Designing a nanobody against a 14-3-3 beta protein

The surface this nanobody covers is mostly helical, a mixture of leucines, aromatic rings and polar side chains. It belongs to tyrosine 3-monooxygenase/tryptophan 5-monooxygenase activation protein, beta polypeptide b, from a jawed vertebrate, and the sequence shown may be only part of that protein.

Target sequence: MDIECDLVQKAKLAEQAERYDDMAAAMKAVTEGGVELSNEERNLLSVAFKNVVGARRSSWRVISSIEQKTEGNEKKQQMAREYREKIETELQDICNDVLVSALLSLHLLNLL

Starting nanobody: EVQLVESGGGLVQAGGSLRLSCVASGIKLHYSPLAWYRQPPGNERDWVATISKTQIEYADSVKGRFTVSRDNAKNTLYLQMNSLEPEDTATYYCWDMIFDIWGQGTLVTVSS

In silico complex, binder last:
């Protein structure tokens, strides 16, 4: 049984289902296998990363706008700030875990 | 407001050295994956180096000559460039991966 083949198939299914966190987890596991990625696998990793990070960046922008628009309402602004900080922590975790492993191993930095 | 500002560029003779700085405001660079890119005149932007929480990597063309580092107390990313060659002539940009934010660039010209 080729574990890498199974993980790539999981990533493709996750992409079709628009479950990009699952897609990224599958492709992270492929990179941890230590084998040079094919062009298909490199593309799947790039797609997973762009979607996972992009969704959080988009959420970050929405909450940051709300935070700015609630100046004068201390309780609502503090809630928006705390949520923005939660999203920032998610971005830090994603980028330091998935991106560094994959980009350093696979020379994907030019795809960003 | 989140900003990255590069400095330290200039004119230098081949074989010389320069240290570039990238100072951040509005964000903390502490655990962000950060990169240096360069754009030679008339060409596309090329990756130079990346520093993350756990790893540092360099493009083959600069390995052994350039060193990236981070000073968290000063919220500053550095690029030490030694043994400069005319081919290193470019505008150098820093990039924060978490927020997808670029600096305005600093021009490095290496004369023969």
């Amino acid at each position: 049984m080729d574990i890498e083949c199974d993980l790539v198939q999981k990533a493709k299914l996750a992409e079709q289902a628009e479950r990009y966190d699952d897609m990224a987890a599958a492709m992270k596991a492929v990179t941890e296998g230590g084998v040079e990625l094919s062009n298909e696998e490199r593309n799947l990793l790039s797609v997973a990363f762009k979607n996972v990070v992009g969704a959080r960046r988009s959420s970050w922008r929405v909450i940051s706008s709300i935070e700015q628009k609630t100046e004068g309402n201390e309780k609502k602004q503090q809630m928006a700030r705390e949520y923005r900080e939660k999203i920032e922590t998610e971005l830090q975790d994603i980028c330091n875990d998935v991106l560094v492993s994959a980009l350093l191993s696979l020379h994907l930095l030019n795809l960003l | 407001e989140v900003q990255l500002v590069e400095s330290g560029g200039g004119l230098v003779q081949a074989g010389g050295s320069l240290r570039l700085s990238c100072v951040a405001s509005g964000i903390k660079l502490h655990y962000s994956p950060l990169a240096w890119y360069r754009q030679p005149p008339g060409n596309e932007r090329d990756w130079v180096a990346t520093i993350s929480k756990t790893q540092i990597e360099y493009a083959d063309s600069v390995k052994g000559r350039f060193t990236v580092s981070r000073d968290n107390a000063k919220n500053t990313l550095y690029l030490q460039m030694n043994s400069l060659e005319p081919e290193d002539t470019a505008t150098y940009y820093c990039w924060d991966m978490i927020f997808d934010i670029w600096g305005q660039g600093t021009l490095v010209t290496v004369s023969s």

All structures and outcomes here come from computed models of the complex, not from measurements. Residues are numbered sequentially along each chain, without an antibody numbering scheme. Each trial mutates the template, meaning the best design so far, and is compared with it.

1. What does Y31N + I98T, in the binding loops CDR1 and CDR3, do to the starting nanobody? Result: The pair is expected to help, and it enters the template. Binder position 31 keeps its backbone hydrogen bond to target N96, and position 98 keeps its own to target R57. The smaller threonine still rests on target L91 but lets go of Q92 and C95, while binder P33 gains contact with target L99. Neither mutation can be credited alone.

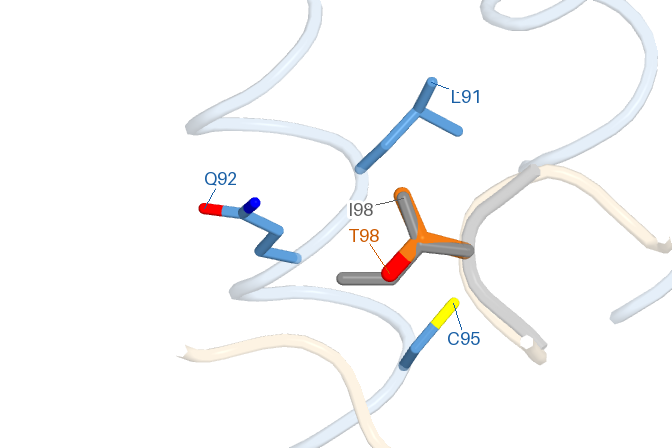
I98T beside target L91, Q92 and C95, with the old side chain in gray, the new one in orange and target residues in blue. The close-ups each come from a single predicted structure, whose polar contacts are dashed; the text follows the consensus of the predictions, so the two can differ.

2. How does T54Y in CDR2 fare? Result: It is expected to help and is carried forward. Threonine only grazes target V100, whereas tyrosine lies against both V100 and N96. Neighbouring binder K53 also settles against target N96. The larger ring probably covers surface that threonine cannot reach.

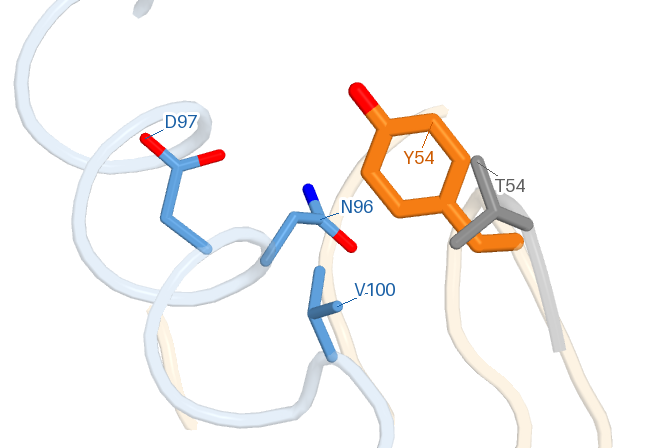
T54Y with target N96, D97 and V100.

3. What follows from I27L + S52D, in CDR1 and CDR2? Result: These mutations are expected to hurt, so the template stands. Binder position 27 loses its faint touch on target W60. Aspartate sits more firmly on target L99 than serine does, and binder T50 also reaches L99. A charge against a leucine may be costly, though the trial does not isolate that effect.

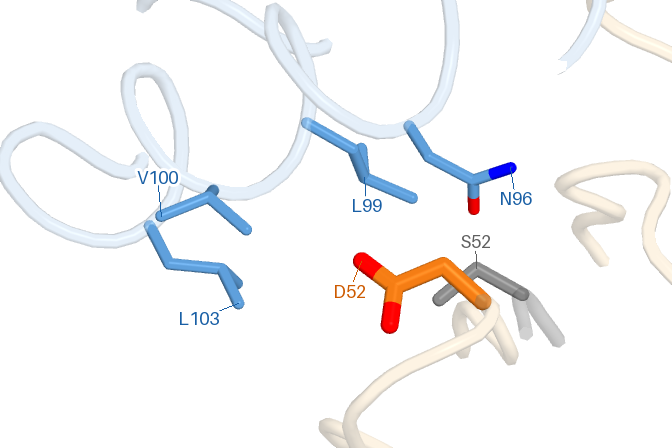
S52D with target N96, L99, V100 and L103.

4. What about P33Q + T98S, in CDR1 and CDR3? Result: This combination is expected to hurt badly. Binder P33 touches target C95, N96 and L99, but glutamine retains only C95, and binder M97 loses target L99 as well. Serine preserves the contacts of threonine, so suspicion falls on losing the compact, rigid proline. New CDR1 contacts with target Q92 do not compensate.

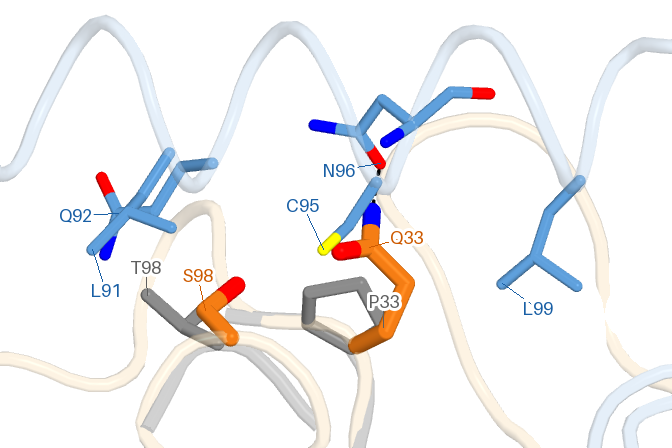
P33Q + T98S with target L91, Q92, C95, N96 and L99.

5. What does M97F do in CDR3? Result: The swap is expected to hurt. Like methionine, phenylalanine meets target F49, C95 and L99 and makes a backbone hydrogen bond to target R57. It even adds target L109, so the contacts do not explain the setback. A flexible chain may simply fit this hydrophobic patch better than a rigid ring.

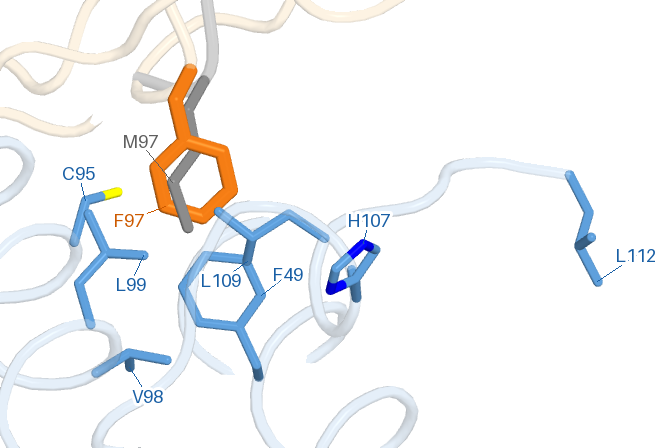
M97F with target F49, C95, L99 and L109.

6. How does the template respond to N31D + M97Q? Result: The pair is expected to hurt considerably. Binder D31 keeps the backbone hydrogen bond to target N96. Glutamine holds on to target R57 and C95 and reaches L106, but gives up F49 and L99. Its polar amide is plausibly a poor match for those hydrophobic residues, although the new aspartate charge could also contribute.

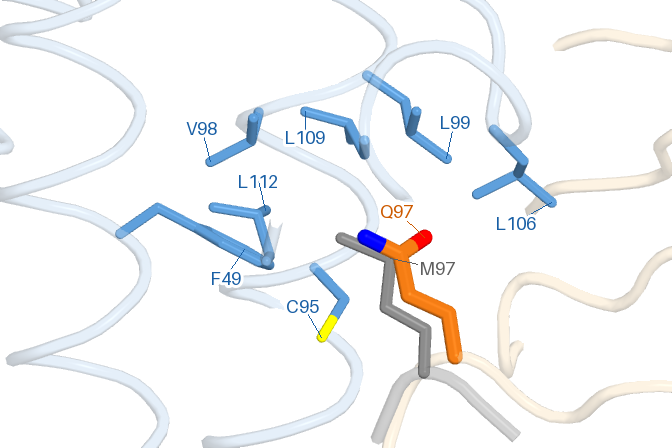
M97Q with target F49, C95, L99 and L106.

7. What happens with Q55E + M97F, in CDR2 and CDR3? Result: Together they are expected to hurt. Binder Q55 brushes target L99, while glutamate finds no lasting partner. Phenylalanine keeps target F49 and C95 but this time loses L99. Because M97F is unfavorable alone, the effect of Q55E remains unclear.

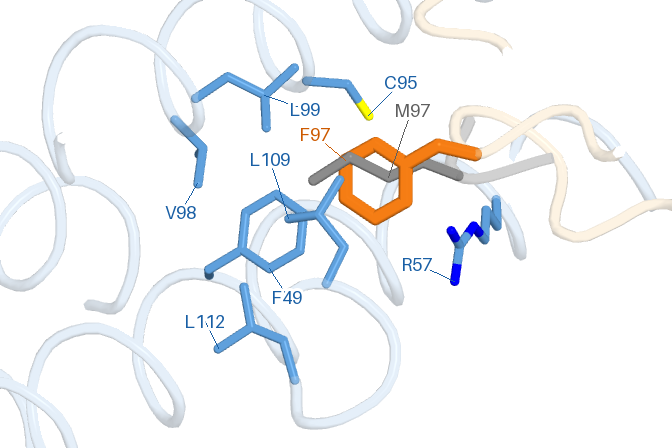
M97F with target F49, R57, C95 and L99.

8. Where does E57A + W95H, in CDR2 and CDR3, lead? Result: It is expected to help, and both mutations join the template. Binder E57 has no stable contact, but alanine nestles against target L103, as binder W47 and T50 now do too. At binder position 95, histidine gives up tryptophan's marginal contact with target L112. Removing the glutamate may let this face close around the leucine, but W95H could share the credit.

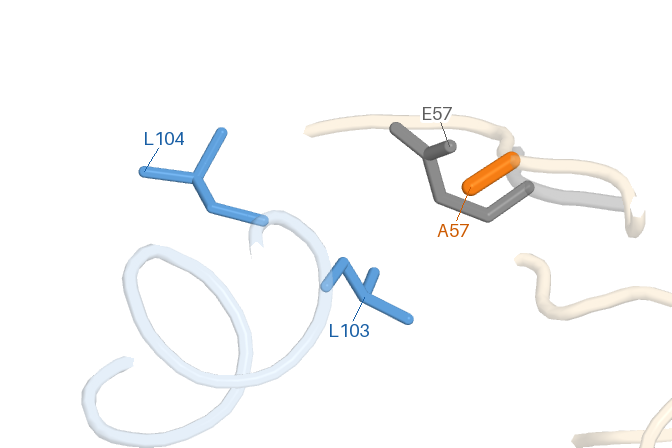
E57A with target L103 and L104.

9. Does K53R in CDR2 change the picture? Result: It is expected to make little difference, and lysine stays. Arginine preserves the backbone hydrogen bond and packing with target N96 and adds a salt bridge to target D93. Binder Y54 also gains a hydrogen bond to target D97. Such polar pairings may only just repay the cost of displacing water.

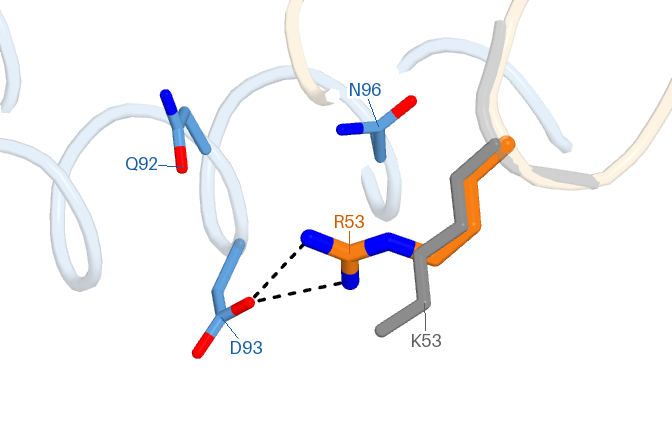
K53R with target Q92, D93 and N96.

10. What comes of T50L + D100G, in CDR2 and CDR3? Result: The design is expected to be hurt substantially. Leucine keeps target L103 and adds L99, while glycine, like aspartate, only skims target R57. Elsewhere, binder M97 comes away from target F49 and C95, and binder K53 stops leaning on target N96. Either extra bulk or a looser CDR3 could be shifting the fit.

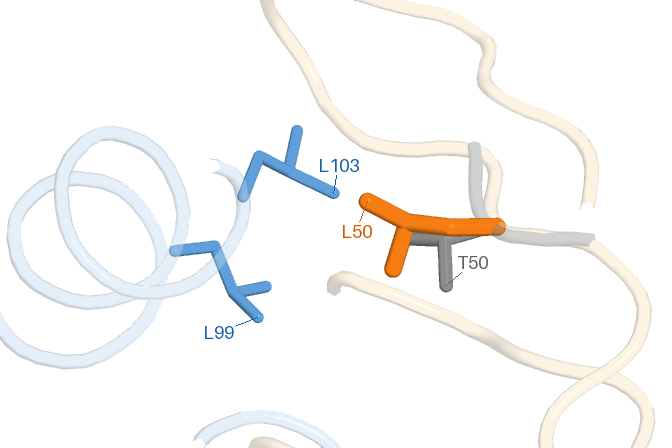
T50L with target L99 and L103.

11. How does A57I in CDR2 compare with the template? Result: Isoleucine is expected to hurt. It touches target L103 as alanine does, but binder W47 loses that leucine, and binder H30 loses its backbone hydrogen bond to target Q92. The branched side chain probably takes up room its neighbours need.

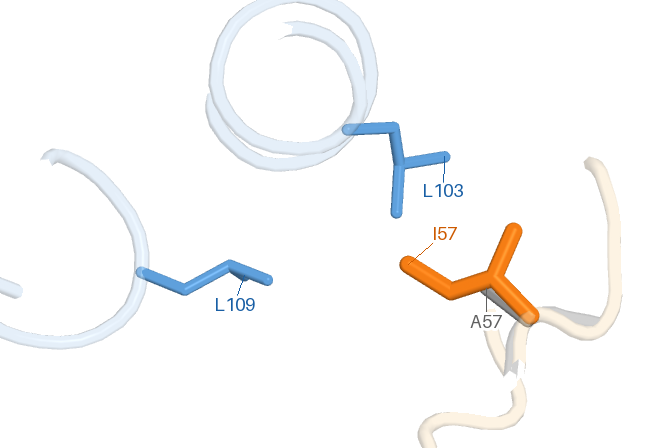
A57I with target L103 and L109.

12. What is the effect of F99M in CDR3? Result: It is expected neither to help nor to hurt, so phenylalanine remains. The ring lies against target W60, E88 and L91, whereas methionine contacts target W60 and R57. Either hydrophobic side chain seems able to serve beside the tryptophan.

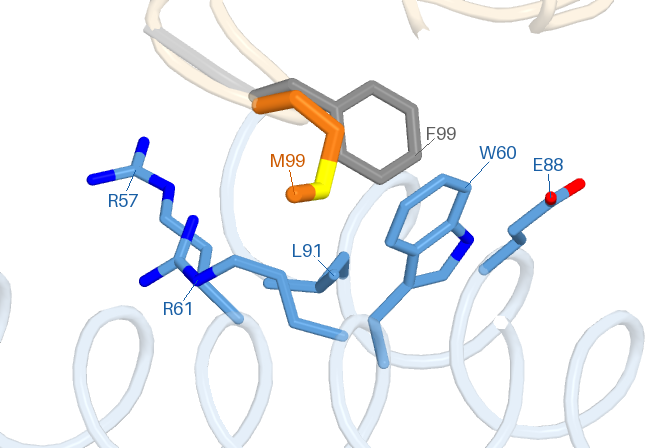
F99M with target R57, W60, E88 and L91.

13. What if the template takes Y54R + D100N? Result: This is expected to hurt. Arginine forms a salt bridge with target D97 and keeps N96, but abandons V100. Binder K53 loses its hold on target N96, and binder Q55 its hydrogen bond to the backbone of target L99. Binder position 100 stays at the fringe of target R57, making the loss of tyrosine the likelier cause.

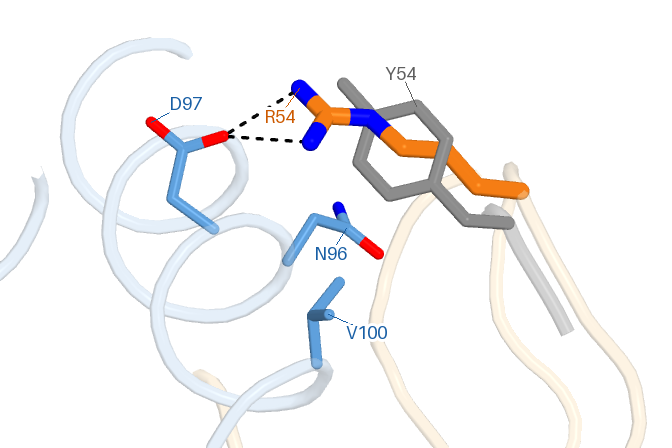
Y54R with target N96, D97 and V100.

14. How does P33S + K53Y, in CDR1 and CDR2, turn out? Result: These changes are expected to hurt severely. Serine retains target L99 but not C95 or N96, and tyrosine keeps none of lysine's hold on target N96. Farther away, binder W47 and T50 part from target L103. Both mutations remove contacts, so either could be responsible.

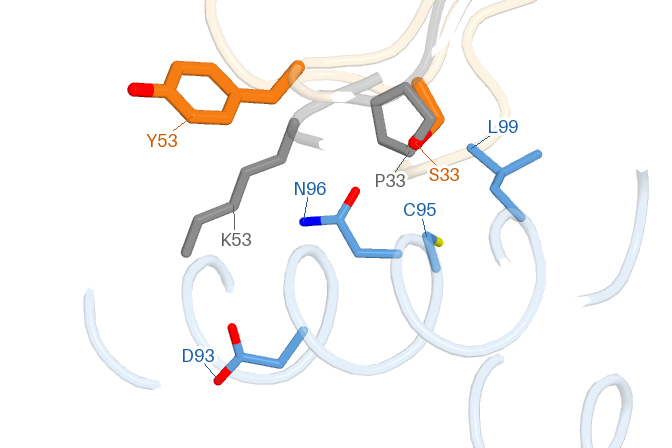
P33S + K53Y with target D93, C95, N96 and L99.

15. What does S32H + P33H do in CDR1? Result: It is expected to hurt greatly. In the template, binder S32 lightly touches target Q92, and binder P33 sits on target C95, N96 and L99. With the histidines, the nanobody cannot be placed reliably, so no new contacts can be read. The rings may be too bulky for such a close approach to the helix.

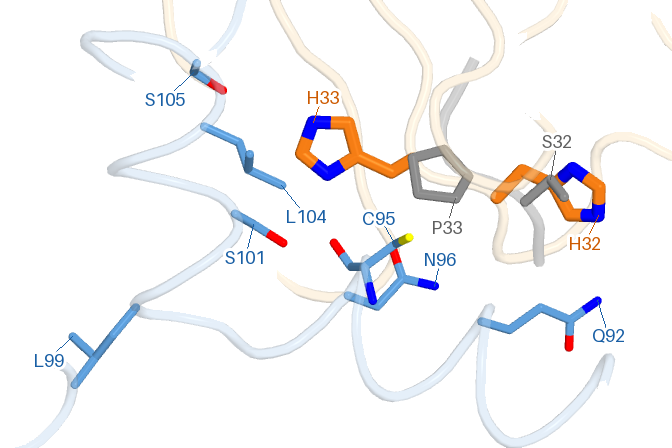
S32H + P33H with target Q92, C95, N96 and L99.

16. What does Q55G in CDR2 bring? Result: Glycine is expected to hurt and is not adopted. In the current template, glutamine hydrogen-bonds to the backbone of target L99 and leans on target L103. Glycine has no side chain to do either, which probably accounts for the decline.

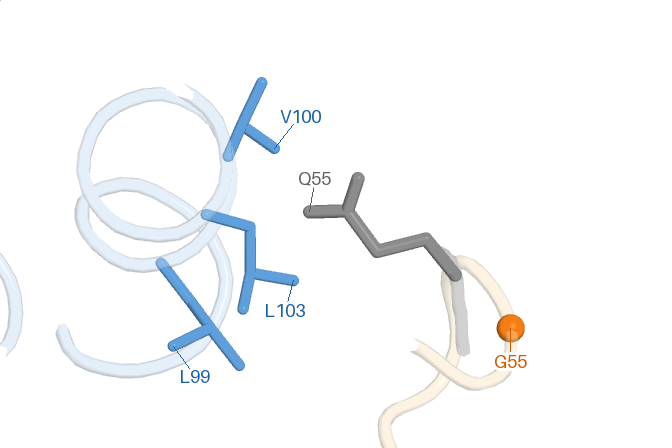
Q55G with target L99, V100 and L103.

The best design is the template from trial 8, carrying Y31N + T54Y + E57A + W95H + I98T. Together these mutations are expected to help greatly relative to the start, and the interface is predicted with confidence.

Final nanobody: EVQLVESGGGLVQAGGSLRLSCVASGIKLHNSPLAWYRQPPGNERDWVATISKYQIAYADSVKGRFTVSRDNAKNTLYLQMNSLEPEDTATYYCHDMTFDIWGQGTLVTVSS

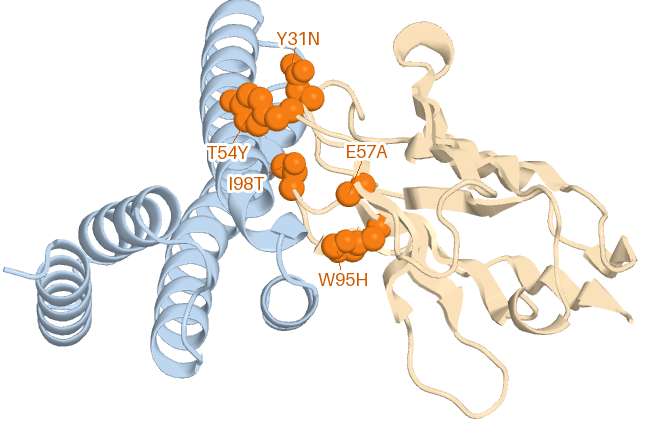
The whole final complex, with the target in pale blue, the binder in pale orange and side chains that differ from the start as orange spheres.

The predictions favor a binder that fits closely along the target helix carrying C95, N96, L99, V100 and L103. In CDR3, they prefer methionine at binder position 97, against target F49, C95 and L99, over a ring or an amide. Binder T98 supplies a backbone hydrogen bond to target R57, and binder position 99 accepts phenylalanine or methionine beside target W60.

In CDR1, binder N31 bonds through its backbone to target N96, and binder P33 appears worth preserving. Every design that replaces the proline fares far worse, although each also carries a second mutation. In CDR2, the predictions favor lysine or arginine at binder position 53, tyrosine at 54 over target N96 and V100, glutamine at 55 for its bond to the target backbone, and a small alanine at 57, sharing target L103 with binder W47 and T50.

They argue against adding bulk around target L103, placing new polar or charged groups against target L99, and trading a snug hydrophobic contact for a salt bridge.